The target is a DUF4325 domain-containing protein from Eubacteriales.

Target sequence: MHDVKVYLEFDKMITSLAGNRLGREVYKKQIADKMTDKGVLAILPEYIEDIASSFYEGIFAELKEKYGTERAHELLSIYTNNEYINNKMNDIRETYGV

Starting antibody Fv, with each chain numbered sequentially from its first residue: VH: EVQLQESGPSLVKPSQTLSLTCSVTGDSNKKGEWSWIRKFPGNKLEYMGYILYSGNTNYHPSLKSRISITRDTSKNQYYLQLNSVTTEDTATYYCARDKGEYWGQGTSVTVSS VL: DIVLTQSPATLSVTPGDSVSLSCRASQSVVDDLHWYQQKSHESPRLLIKYADQLLSGIPSRFSGSGSGTDFTLSINSVETEDFGMYFCQQDLKWPSTFGGGTKLEIK

Computed backbone of the complex, before any changes:
């Protein structure tokens, strides 16, 4: 169980998350300084309607580089109340082997 | 180091089924994306489809009616089956992994009478 | 399907020249654009992912830029081992698609 919860925020009227660079920036600006050895649960706003694998890879990129893919996904979990998005993130995780 | 090697026939007759095997070595991680990509004469590349560890697949729409990608996790192999081939399926076939970070050497397949 | 148009089709240069290869997408792919090199009788080799992220082991003379629809692969001071085909690939929308390629050849 993660000991820190972070509610992610995005620029006005973004409903579709895409871009590796955006993913990397979100991690650096909103998650990195709250990271602990027990990890972070990051909550997507409900207005997010889609997520691309490029964004997902981006938000995990720094953790993956530092700790490897398996540990990165232990340290950071992303969740939303939108089951379509949660299911899509599960599909994306499978393409990376986690 | 991850290594991929394609195997199968180099010549297939029209209307037959093309069956290829990708053998993966040097990788203890059995999860991820396993892909088939082909290169036609004239240097055109086509991403044919992929299979995930769960068994879920995604196929190029133009191939959906005649392609099958399957995996045998105990043998660390995955397979391409392409039914009802024509001369337009003549290509070099590659298996690939990790979104194009690892490729096999490719196997040339000619479809001809 | 998203169409990627690469130009020029062929680029003839002398070793030591610096070159830029273009890839244009029919609609925005954001930064989900990747570059491959393929030499004769070899499999493709991923050089750059996400427009500008150079893979480990790729020489620093290679660089990428762009976002949206217009992307560039640059090679600073071409070396003899750089000659071959270069392909761009988008992976934002399924099916993933490749450009038609640019042949980099010795003048």
């Amino acid at each position: 169980m993660h000991d820190v919860k972070v509610y992610l925020e995005f620029d006005k009227m973004i409903t579709s998350l895409a871009g590796n660079r955006l993913g990397r920036e979100v991690y650096k600006k909103q998650i990195a300084d709250k990271m602990t050895d027990k990890g972070v649960l990051a909550i997507l706003p409900e207005y997010i309607e889609d997520i691309a694998s490029s964004f997902y890879e981006g938000i995990f990129a720094e953790l993956k580089e530092k700790y490897g893919t398996e540990r990165a996904h232990e340290l950071l979990s992303i969740y939303t109340n939108n089951e379509y998005i949660n299911n899509k993130m599960n599909d994306i995780r499978e393409t990376y082997g986690v | 180091e991850v290594q991929l090697q394609e195997s199968g026939p180099s010549l297939v007759k029209p209307s037959q089924t093309l069956s290829l095997t990708c053998s993966v070595t040097g990788d203890s991680n059995k999860k991820g994306e396993w892909s088939w990509i082909r290169k036609f004469p004239g240097n055109k590349l086509e991403y044919m489809g992929y299979i995930l560890y769960s068994g879920n697949t995604n196929y190029h729409p133009s191939l959906k009616s005649r392609i099958s990608i399957t995996r045998d996790t105990s043998k660390n192999q995955y397979y391409l089956q392409l039914n009802s081939v024509t001369t337009e399926d003549t290509a070099t076939y590659y298996c690939a992994r990790d979104k194009g970070e690892y490729w096999g050497q490719g196997t040339s397949v000619t479809v001809s009478s | 399907d998203i169409v990627l148009t690469q130009s020029p089709a062929t680029l003839s240069v002398t070793p030591g020249d610096s070159v830029s290869l273009s890839c244009r997408a029919s609609q925005s792919v954001v930064d989900d654009l990747h570059w491959y090199q393929q030499k004769s009788h070899e499999s493709p080799r991923l050089l750059i992912k996400y427009a500008d992220q150079l893979l480990s082991g790729i020489p620093s003379r290679f660089s990428g830029s762009g976002s949206g629809t217009d992307f560039t692969l640059s090679i600073n001071s071409v070396e003899t081992e750089d000659f071959g085909m270069y392909f761009c690939q988008q992976d934002l929308k399924w099916p993933s698609t490749f450009g038609g390629g640019t042949k980099l050849e010795i003048k």

All structures here are computer predictions, and effects on binding are judged from those models rather than measured.

The first step changes heavy-chain Ser54 to Thr and light-chain Asp31 to Ser. Ser54, in CDR-H2, hydrogen-bonds to target Glu94. Asp31, in CDR-L1, rests against target Gly19 and Asn20 and hydrogen-bonds to the backbone of Asn20 and Arg21. In the model, the pair seems strongly unfavorable to binding, so the starting design remains the current lead. No reliable complex emerges. Serine may be a poor stand-in for a carboxylate that accepts backbone hydrogen bonds, though threonine's added methyl could also contribute.

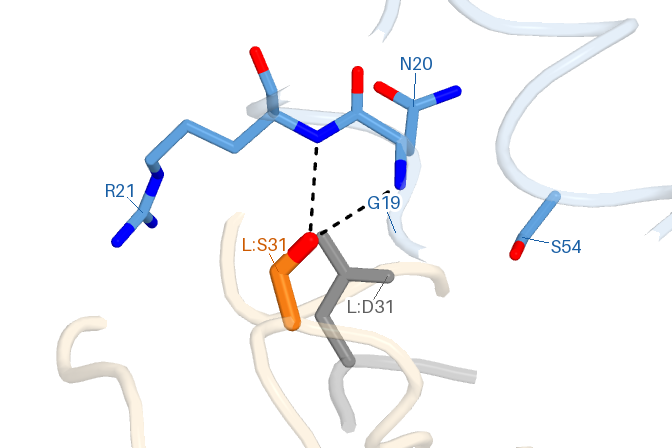
Light-chain Asp31 to Ser beside target Gly19, Asn20 and Arg21, with the old side chain gray, the new one orange and target residues blue. Dashes in these pictures mark polar contacts in a single prediction; the discussion ignores those that don't recur across predictions.

Next come two CDR-H1 substitutions, heavy-chain Lys31 to Ser and Glu33 to Tyr. Lys31 lies against target Gly97, while Glu33 only grazes Thr95. There is reason to expect that these make binding much weaker, and they are dropped. Ser31 meets target Tyr96 instead of Gly97, Tyr33 presses on Thr95, and heavy-chain Lys99 loses its contact with Tyr96. Either the shorter side chain or the bulky ring could be disturbing the fit around the target's C-terminus.

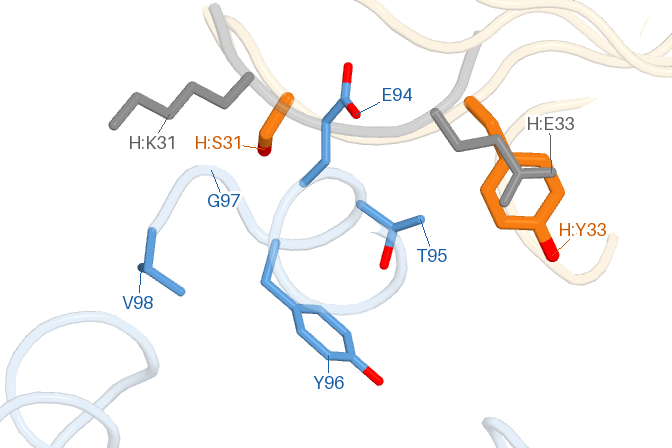
Heavy-chain Lys31 to Ser and Glu33 to Tyr, with target Glu94 through Val98.

The third step changes heavy-chain Glu33 to Gln and light-chain Leu92 to Ala. Glu33 sits at the edge of target Thr95, and Leu92, in CDR-L3, brushes target Ala52. The pair likely makes a tighter binder, which becomes the current lead. Gln33 packs against Thr95 and hydrogen-bonds to it, including backbone to backbone, while Ala92 makes no lasting contact. Light-chain Asp52 gains a salt bridge to target Arg24, although heavy-chain Leu52 and Lys99 lose some packing. A neutral amide, able to donate as well as accept hydrogen bonds, plausibly suits the end of this target helix better than a carboxylate.

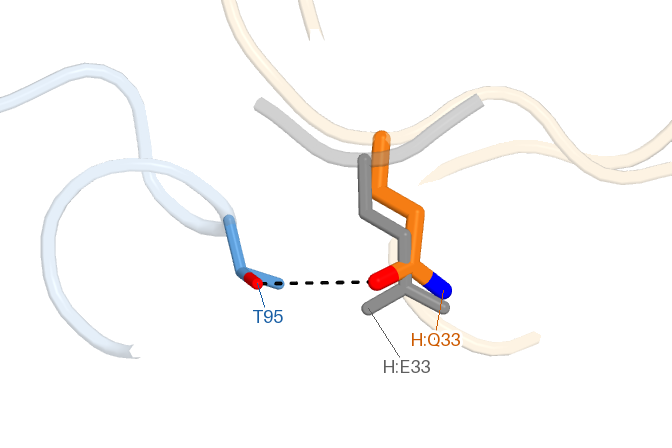
Heavy-chain Glu33 to Gln beside target Thr95.

Now heavy-chain Lys31 goes to Glu and light-chain Tyr50 to Trp. Lys31 contacts target Gly97. Tyr50, in CDR-L2, lies across target Asn20, Ser54 and Glu57 and hydrogen-bonds to Glu57. This variant shows a large predicted loss in affinity and is set aside. Trp50 keeps the same contacts, but the antibody shifts and Glu31 lands against target Thr69. Heavy-chain Ser54 loses a backbone hydrogen bond to Glu94, and the new salt bridge to Arg24 disappears. The charge reversal, the larger ring or both may drive the shift.

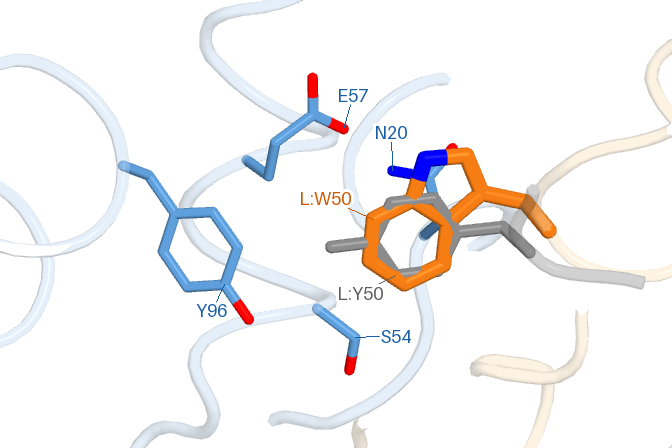
Light-chain Tyr50 to Trp among target Asn20, Ser54, Glu57 and Tyr96.

The fifth step changes heavy-chain Trp34 to Val, in CDR-H1, and Asp98 to His, in CDR-H3. Neither old residue touches the target consistently. Introduced together, they are a predicted improvement for binding, and the current lead takes both. His98 packs against target Tyr96, and heavy-chain Asn29 now reaches Gly97. Val34 makes no steady contact, so any effect it has is probably indirect. The new packing may help, as may removing an acid near a target surface that carries acids of its own.

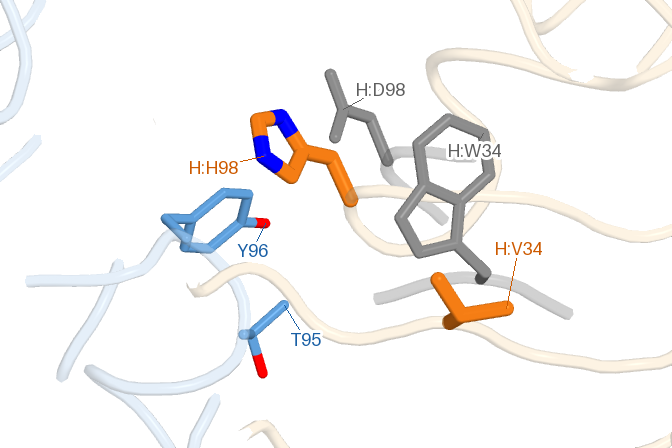
Heavy-chain Asp98 to His and Trp34 to Val, with target Thr95 and Tyr96.

Three heavy-chain substitutions follow: Gly32 to Lys, Asn56 to Ser and Lys99 to Arg. Gly32 skims target Glu94 through Gly97, and Asn56 just reaches Asp91. Lys99 now hydrogen-bonds to target Ser53, pairs with Glu57 and lies against Thr95. Predicted binding strength seems about level with the current lead, which stays unchanged. Arg99 keeps only the salt bridge, Ser56 has no stable contact, and heavy-chain Asn29 lets go of Gly97. In exchange, Lys32 packs on Tyr96, and heavy-chain Leu52 and His98 on Thr95. The gains and losses may simply cancel.

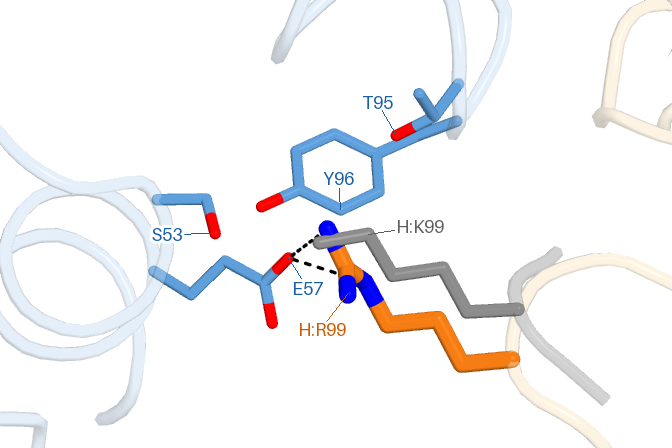
Heavy-chain Lys99 to Arg, with target Ser53, Glu57, Thr95 and Tyr96.

The seventh step combines heavy-chain Asn56 to Lys, heavy-chain His98 to Gly and light-chain Val30 to Ile. Asn56 and Val30 have only glancing contacts, with target Asp91 and Gly19 respectively, while His98 rests on Tyr96. It seems from the model that the combination is favorable to binding, and it becomes the current lead. Lys56 packs against Asp91 and forms a salt bridge with it, and Ile30 reaches the small, nonpolar target Ala18. Gly98 scarcely meets the target, but heavy-chain Lys99 now packs on Tyr96, Glu101 hydrogen-bonds to it, and Gln33 gains a hydrogen bond to Thr95. Glycine may make room for its neighbors, so the histidine's packing was apparently dispensable. The charge pair is an attractive explanation too, but no substitution is tested alone.

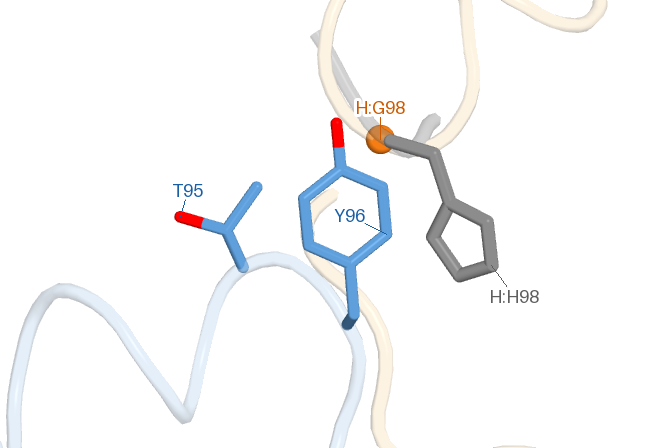
Heavy-chain His98 to Gly beside target Thr95 and Tyr96.

Heavy-chain Leu52 to Ile is then paired with light-chain Asp31 to Gly. Leu52, in CDR-H2, lies against target Asp91 and Glu94, and Asp31 holds the backbone of Asn20 and Arg21. The models give reason to expect far weaker binding, and neither substitution is kept. No dependable binding arrangement is found. Glycine has no side chain to accept those hydrogen bonds, and isoleucine branches closer to the backbone than leucine, so either site could be responsible.

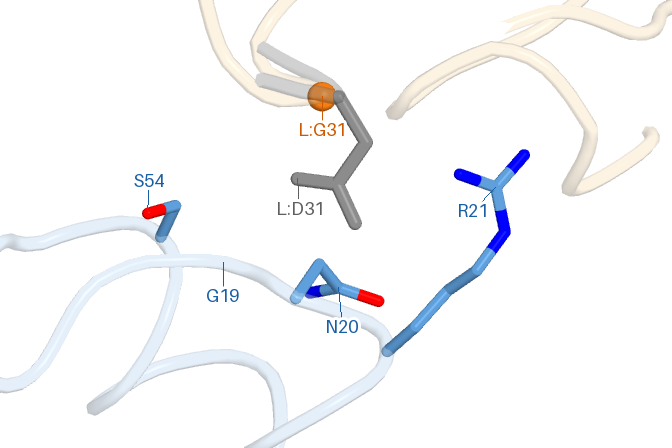
Light-chain Asp31 to Gly, overlaid on the earlier design's pose, with target Gly19, Asn20 and Arg21.

The ninth step stays within the light chain, changing Asp31 to Asn and Tyr50 to Lys. Both old residues touch target Asn20, with Asp31 also bonded to the backbone there and Tyr50 to Glu57. The result is likely a much looser binder than the current lead, which stands. The antibody cannot be placed with confidence. Asparagine keeps aspartate's shape but loses its charge, which probably matters at the start of a helix, where backbone NH groups are exposed. Lysine could in principle pair with Glu57, but it lacks tyrosine's flat packing surface.

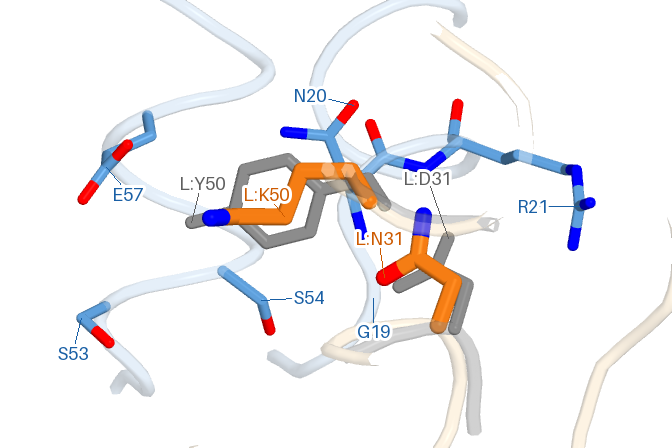
Light-chain Tyr50 to Lys and Asp31 to Asn, overlaid on the earlier design's pose, with target Gly19, Asn20, Arg21 and Glu57.

Back in CDR-H1, heavy-chain Gly32 goes to Lys and Gln33 to Glu. Gly32 lies lightly along target Glu94 through Gly97, and Gln33 packs and hydrogen-bonds with Thr95. The variant is computed to lose affinity and is not adopted. Glu33 keeps the packing without the hydrogen bonds, and Lys32 makes only marginal contact. Heavy-chain Asn29 and Tyr53 lose hydrogen bonds to target Gly97 and Glu94. Since Lys32 was part of a neutral step earlier, while Gln33 arrived with a gain, losing the amide is the likelier cause.

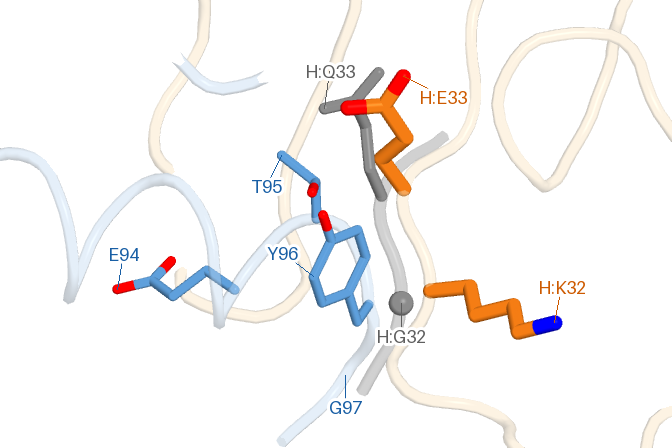
Heavy-chain Gln33 to Glu and Gly32 to Lys, with target Glu94 through Gly97.

The eleventh step brings together heavy-chain Gly32 to Lys, heavy-chain Leu52 to Gly and light-chain Ile30 to Ser. Gly32 borders the target's C-terminal stretch, Leu52 covers Asp91 and Glu94, and Ile30 touches Ala18. Together they are a predicted setback for binding, and the current lead is retained. The antibody moves, leaving Lys32 without steady contact and Gly52 with very little. Ser30 bonds to the backbone of target Gly19, and heavy-chain Tyr53 makes backbone bonds to Glu94 and Thr95, but heavy-chain Asn29 and Lys31 lose their hold on the target's tail. Removing the nonpolar side chains may let the binder slide into a poorer fit.

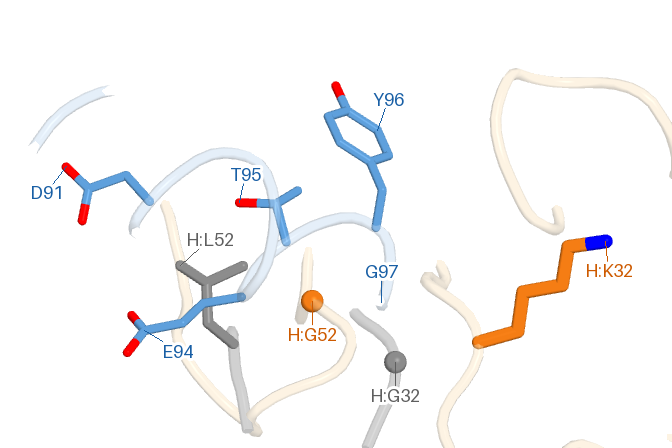
Heavy-chain Leu52 to Gly and Gly32 to Lys, with target Asp91 and Glu94 through Gly97.

Next are heavy-chain Asn29 to Val, heavy-chain Lys99 to Gln and light-chain Asp32 to Lys. Asn29 hydrogen-bonds to the backbone of target Tyr96 and Gly97. Lys99 bonds to Ser53 and packs against Thr95 and Tyr96, while Asp32 grazes Ser53 and Ser54. Modelled binding strength is far lower than for the current lead, so all three are discarded. The prediction yields no trustworthy complex. Valine's side chain cannot hydrogen-bond, glutamine removes a positive charge near target Glu57, and lysine reverses a charge at the interface. Any of these could contribute.

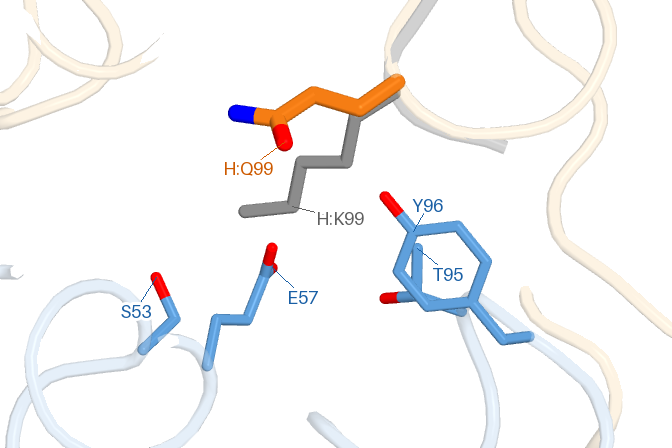
Heavy-chain Lys99 to Gln, overlaid on the earlier design's pose, with target Ser53, Glu57, Thr95 and Tyr96.

The thirteenth step changes heavy-chain Lys56 to Asn and light-chain Tyr50 to Arg. Lys56 pairs with target Asp91, and Tyr50 spans Asn20, Ser54 and Glu57. Placed in the current lead, these seem highly unfavorable to predicted binding and are left out. The position of the antibody becomes uncertain. Earlier designs docked with Asn56, so suspicion falls mainly on Arg50. As with lysine, a positive charge near Glu57 appears not to replace the aromatic ring.

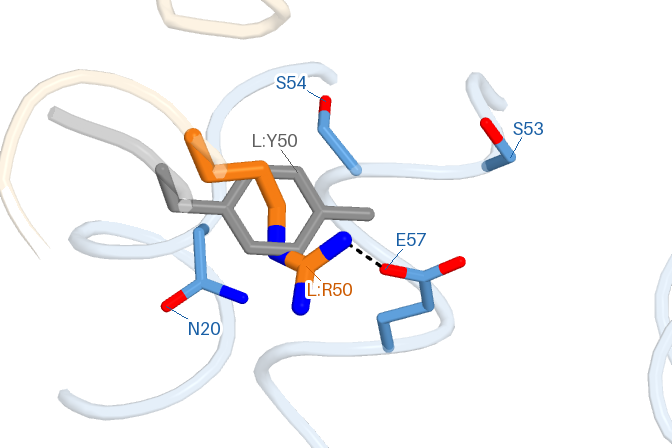
Light-chain Tyr50 to Arg among target Asn20, Ser53, Ser54 and Glu57.

Heavy-chain Lys31 to Glu now accompanies its neighbor, Gly32 to Asn. Lys31 rests on target Gly97, and Gly32 loosely flanks Glu94 through Gly97. Binding is expected to be much weaker, and the pair is not carried forward. Glu31 makes a backbone-to-backbone hydrogen bond with target Tyr96, and Asn32 adds little. Heavy-chain Asn29 loses its bonds to Tyr96 and Gly97, and Leu52 comes off Asp91. Every replacement of Lys31 has given up the Gly97 contact, which suggests that the long, positive side chain helps seat this loop, though it is never changed alone.

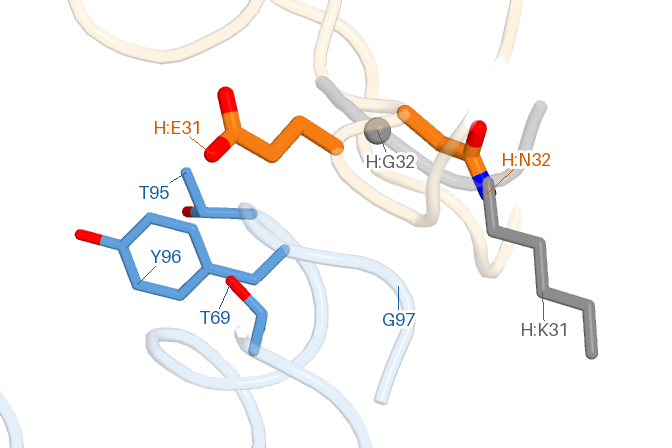
Heavy-chain Lys31 to Glu and Gly32 to Asn, with the old binder overlaid on the new pose, near target Thr69 and Thr95 through Gly97.

In the fifteenth step, heavy-chain Leu52 goes to Thr and light-chain Asp32 to Trp. Leu52 sits against target Asp91 and Glu94, and Asp32 makes faint contact with Ser53 and Ser54. This likely gives a far looser binder, leaving the current lead in place. No convincing complex is predicted. Threonine offers less nonpolar surface than leucine, and tryptophan may be too large for the space beside the serines. A residue with little contact does not necessarily have room to grow.

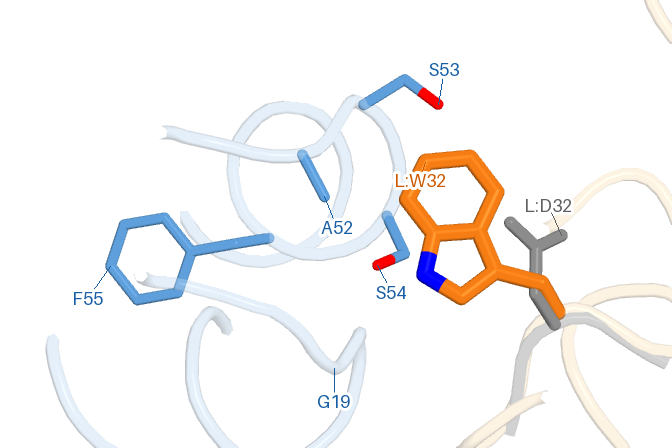
Light-chain Asp32 to Trp, overlaid on the earlier design's pose, with target Gly19 and Ala52 through Phe55.

The heavy chain then receives Asn29 to Asp, Ser54 to Gly and Lys56 to Glu. Asn29 bonds to the backbone of target Tyr96 and Gly97, Ser54 bonds to Glu94 through both backbone and side chain, and Lys56 pairs with Asp91. The computed result is a large loss in affinity, and the variant is dropped. Asp29 no longer holds the target, Gly54 keeps only the backbone bond, and Glu56 sits close to the like-charged Glu94. Heavy-chain Tyr53 and Lys99 also lose contacts. Trading a salt bridge for repulsion probably hurts, as may the loss of side chains that donate hydrogen bonds.

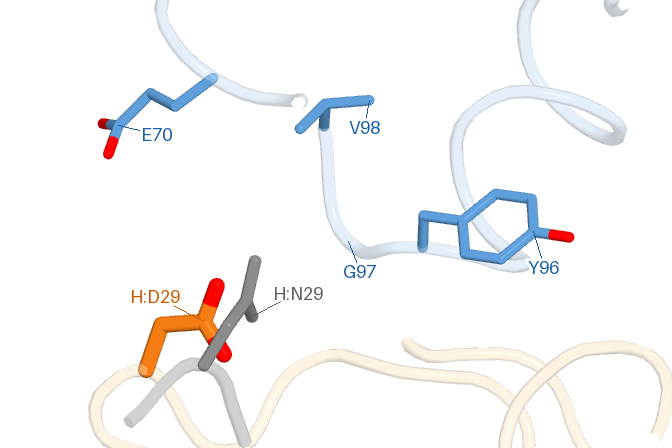
Heavy-chain Asn29 to Asp, with target Glu70 and Tyr96 through Val98.

The seventeenth step pairs heavy-chain Leu52 to Ile with light-chain Asp31 to Phe. Leu52 packs along target Asp91 and Glu94, while Asp31 nestles against Gly19 and Asn20 and bonds to the backbone of Asn20 and Arg21. The pair is a major predicted setback for binding and is not kept. The model settles on no reliable arrangement. Phenylalanine puts a bulky, nonpolar ring where the backbone offers hydrogen bonds. Isoleucine may share the blame, but the same outcome with Ser, Gly, Asn and Phe at light-chain position 31 points to a need for aspartate.

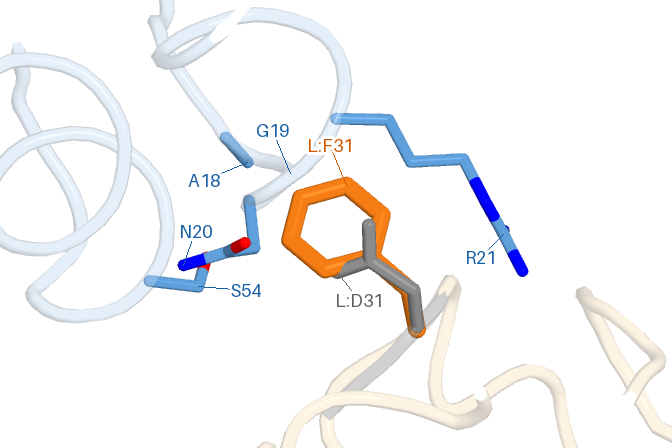
Light-chain Asp31 to Phe, overlaid on the earlier design's pose, with target Ala18 through Arg21.

The best design overall is the one from the seventh step. It carries heavy-chain Glu33 to Gln, Trp34 to Val, Asn56 to Lys and Asp98 to Gly, with light-chain Val30 to Ile and Leu92 to Ala. It is predicted to bind far better than the starting design, and its interface is modelled with confidence.

Final sequence: VH: EVQLQESGPSLVKPSQTLSLTCSVTGDSNKKGQVSWIRKFPGNKLEYMGYILYSGKTNYHPSLKSRISITRDTSKNQYYLQLNSVTTEDTATYYCARGKGEYWGQGTSVTVSS VL: DIVLTQSPATLSVTPGDSVSLSCRASQSVIDDLHWYQQKSHESPRLLIKYADQLLSGIPSRFSGSGSGTDFTLSINSVETEDFGMYFCQQDAKWPSTFGGGTKLEIK

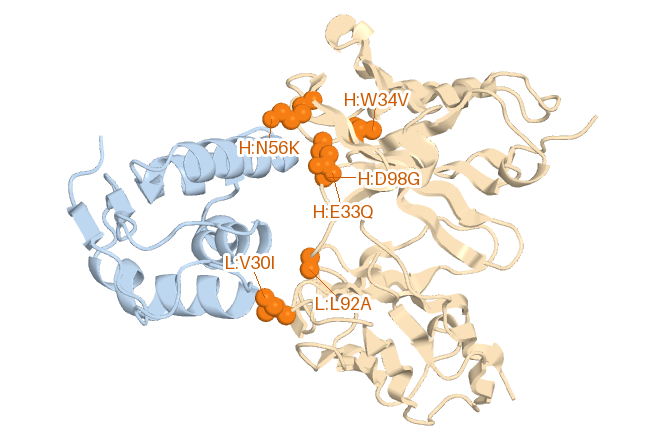
The whole final complex, with the target pale blue, the binder pale orange and side chains that differ from the start as orange spheres.

The predictions favor a binder that holds two regions of this target, although the substitutions always came in groups and each position's role is an inference. Around target Ala18 through Arg24 and the nearby Ser54 and Glu57, they favor light-chain Asp31 to accept backbone hydrogen bonds and Tyr50 to supply a ring and a bond to Glu57. Light-chain Ile30 adds nonpolar contact with Ala18, Asp52 pairs with Arg21, and Gln53 bonds to Asn20 and Arg24.

Along target Asp91 through Gly97, the models prefer hydrogen-bonding and positive side chains on the heavy chain: Asn29 for the tail's backbone, Gln33 for Thr95, Ser54 for Glu94 and Lys56 for Asp91. Heavy-chain Leu52 and Lys31 provide packing, while Lys99 and Glu101 meet target Tyr96 beside a small Gly98. Arginine appears tolerable at heavy-chain position 99.

The predictions disfavor acids at heavy-chain positions 29, 31, 33 and 56, and smaller or beta-branched replacements for heavy-chain Leu52. On the light chain, they argue against large side chains at position 32, against exchanging Tyr50 for lysine, arginine or tryptophan, and most consistently against giving up Asp31.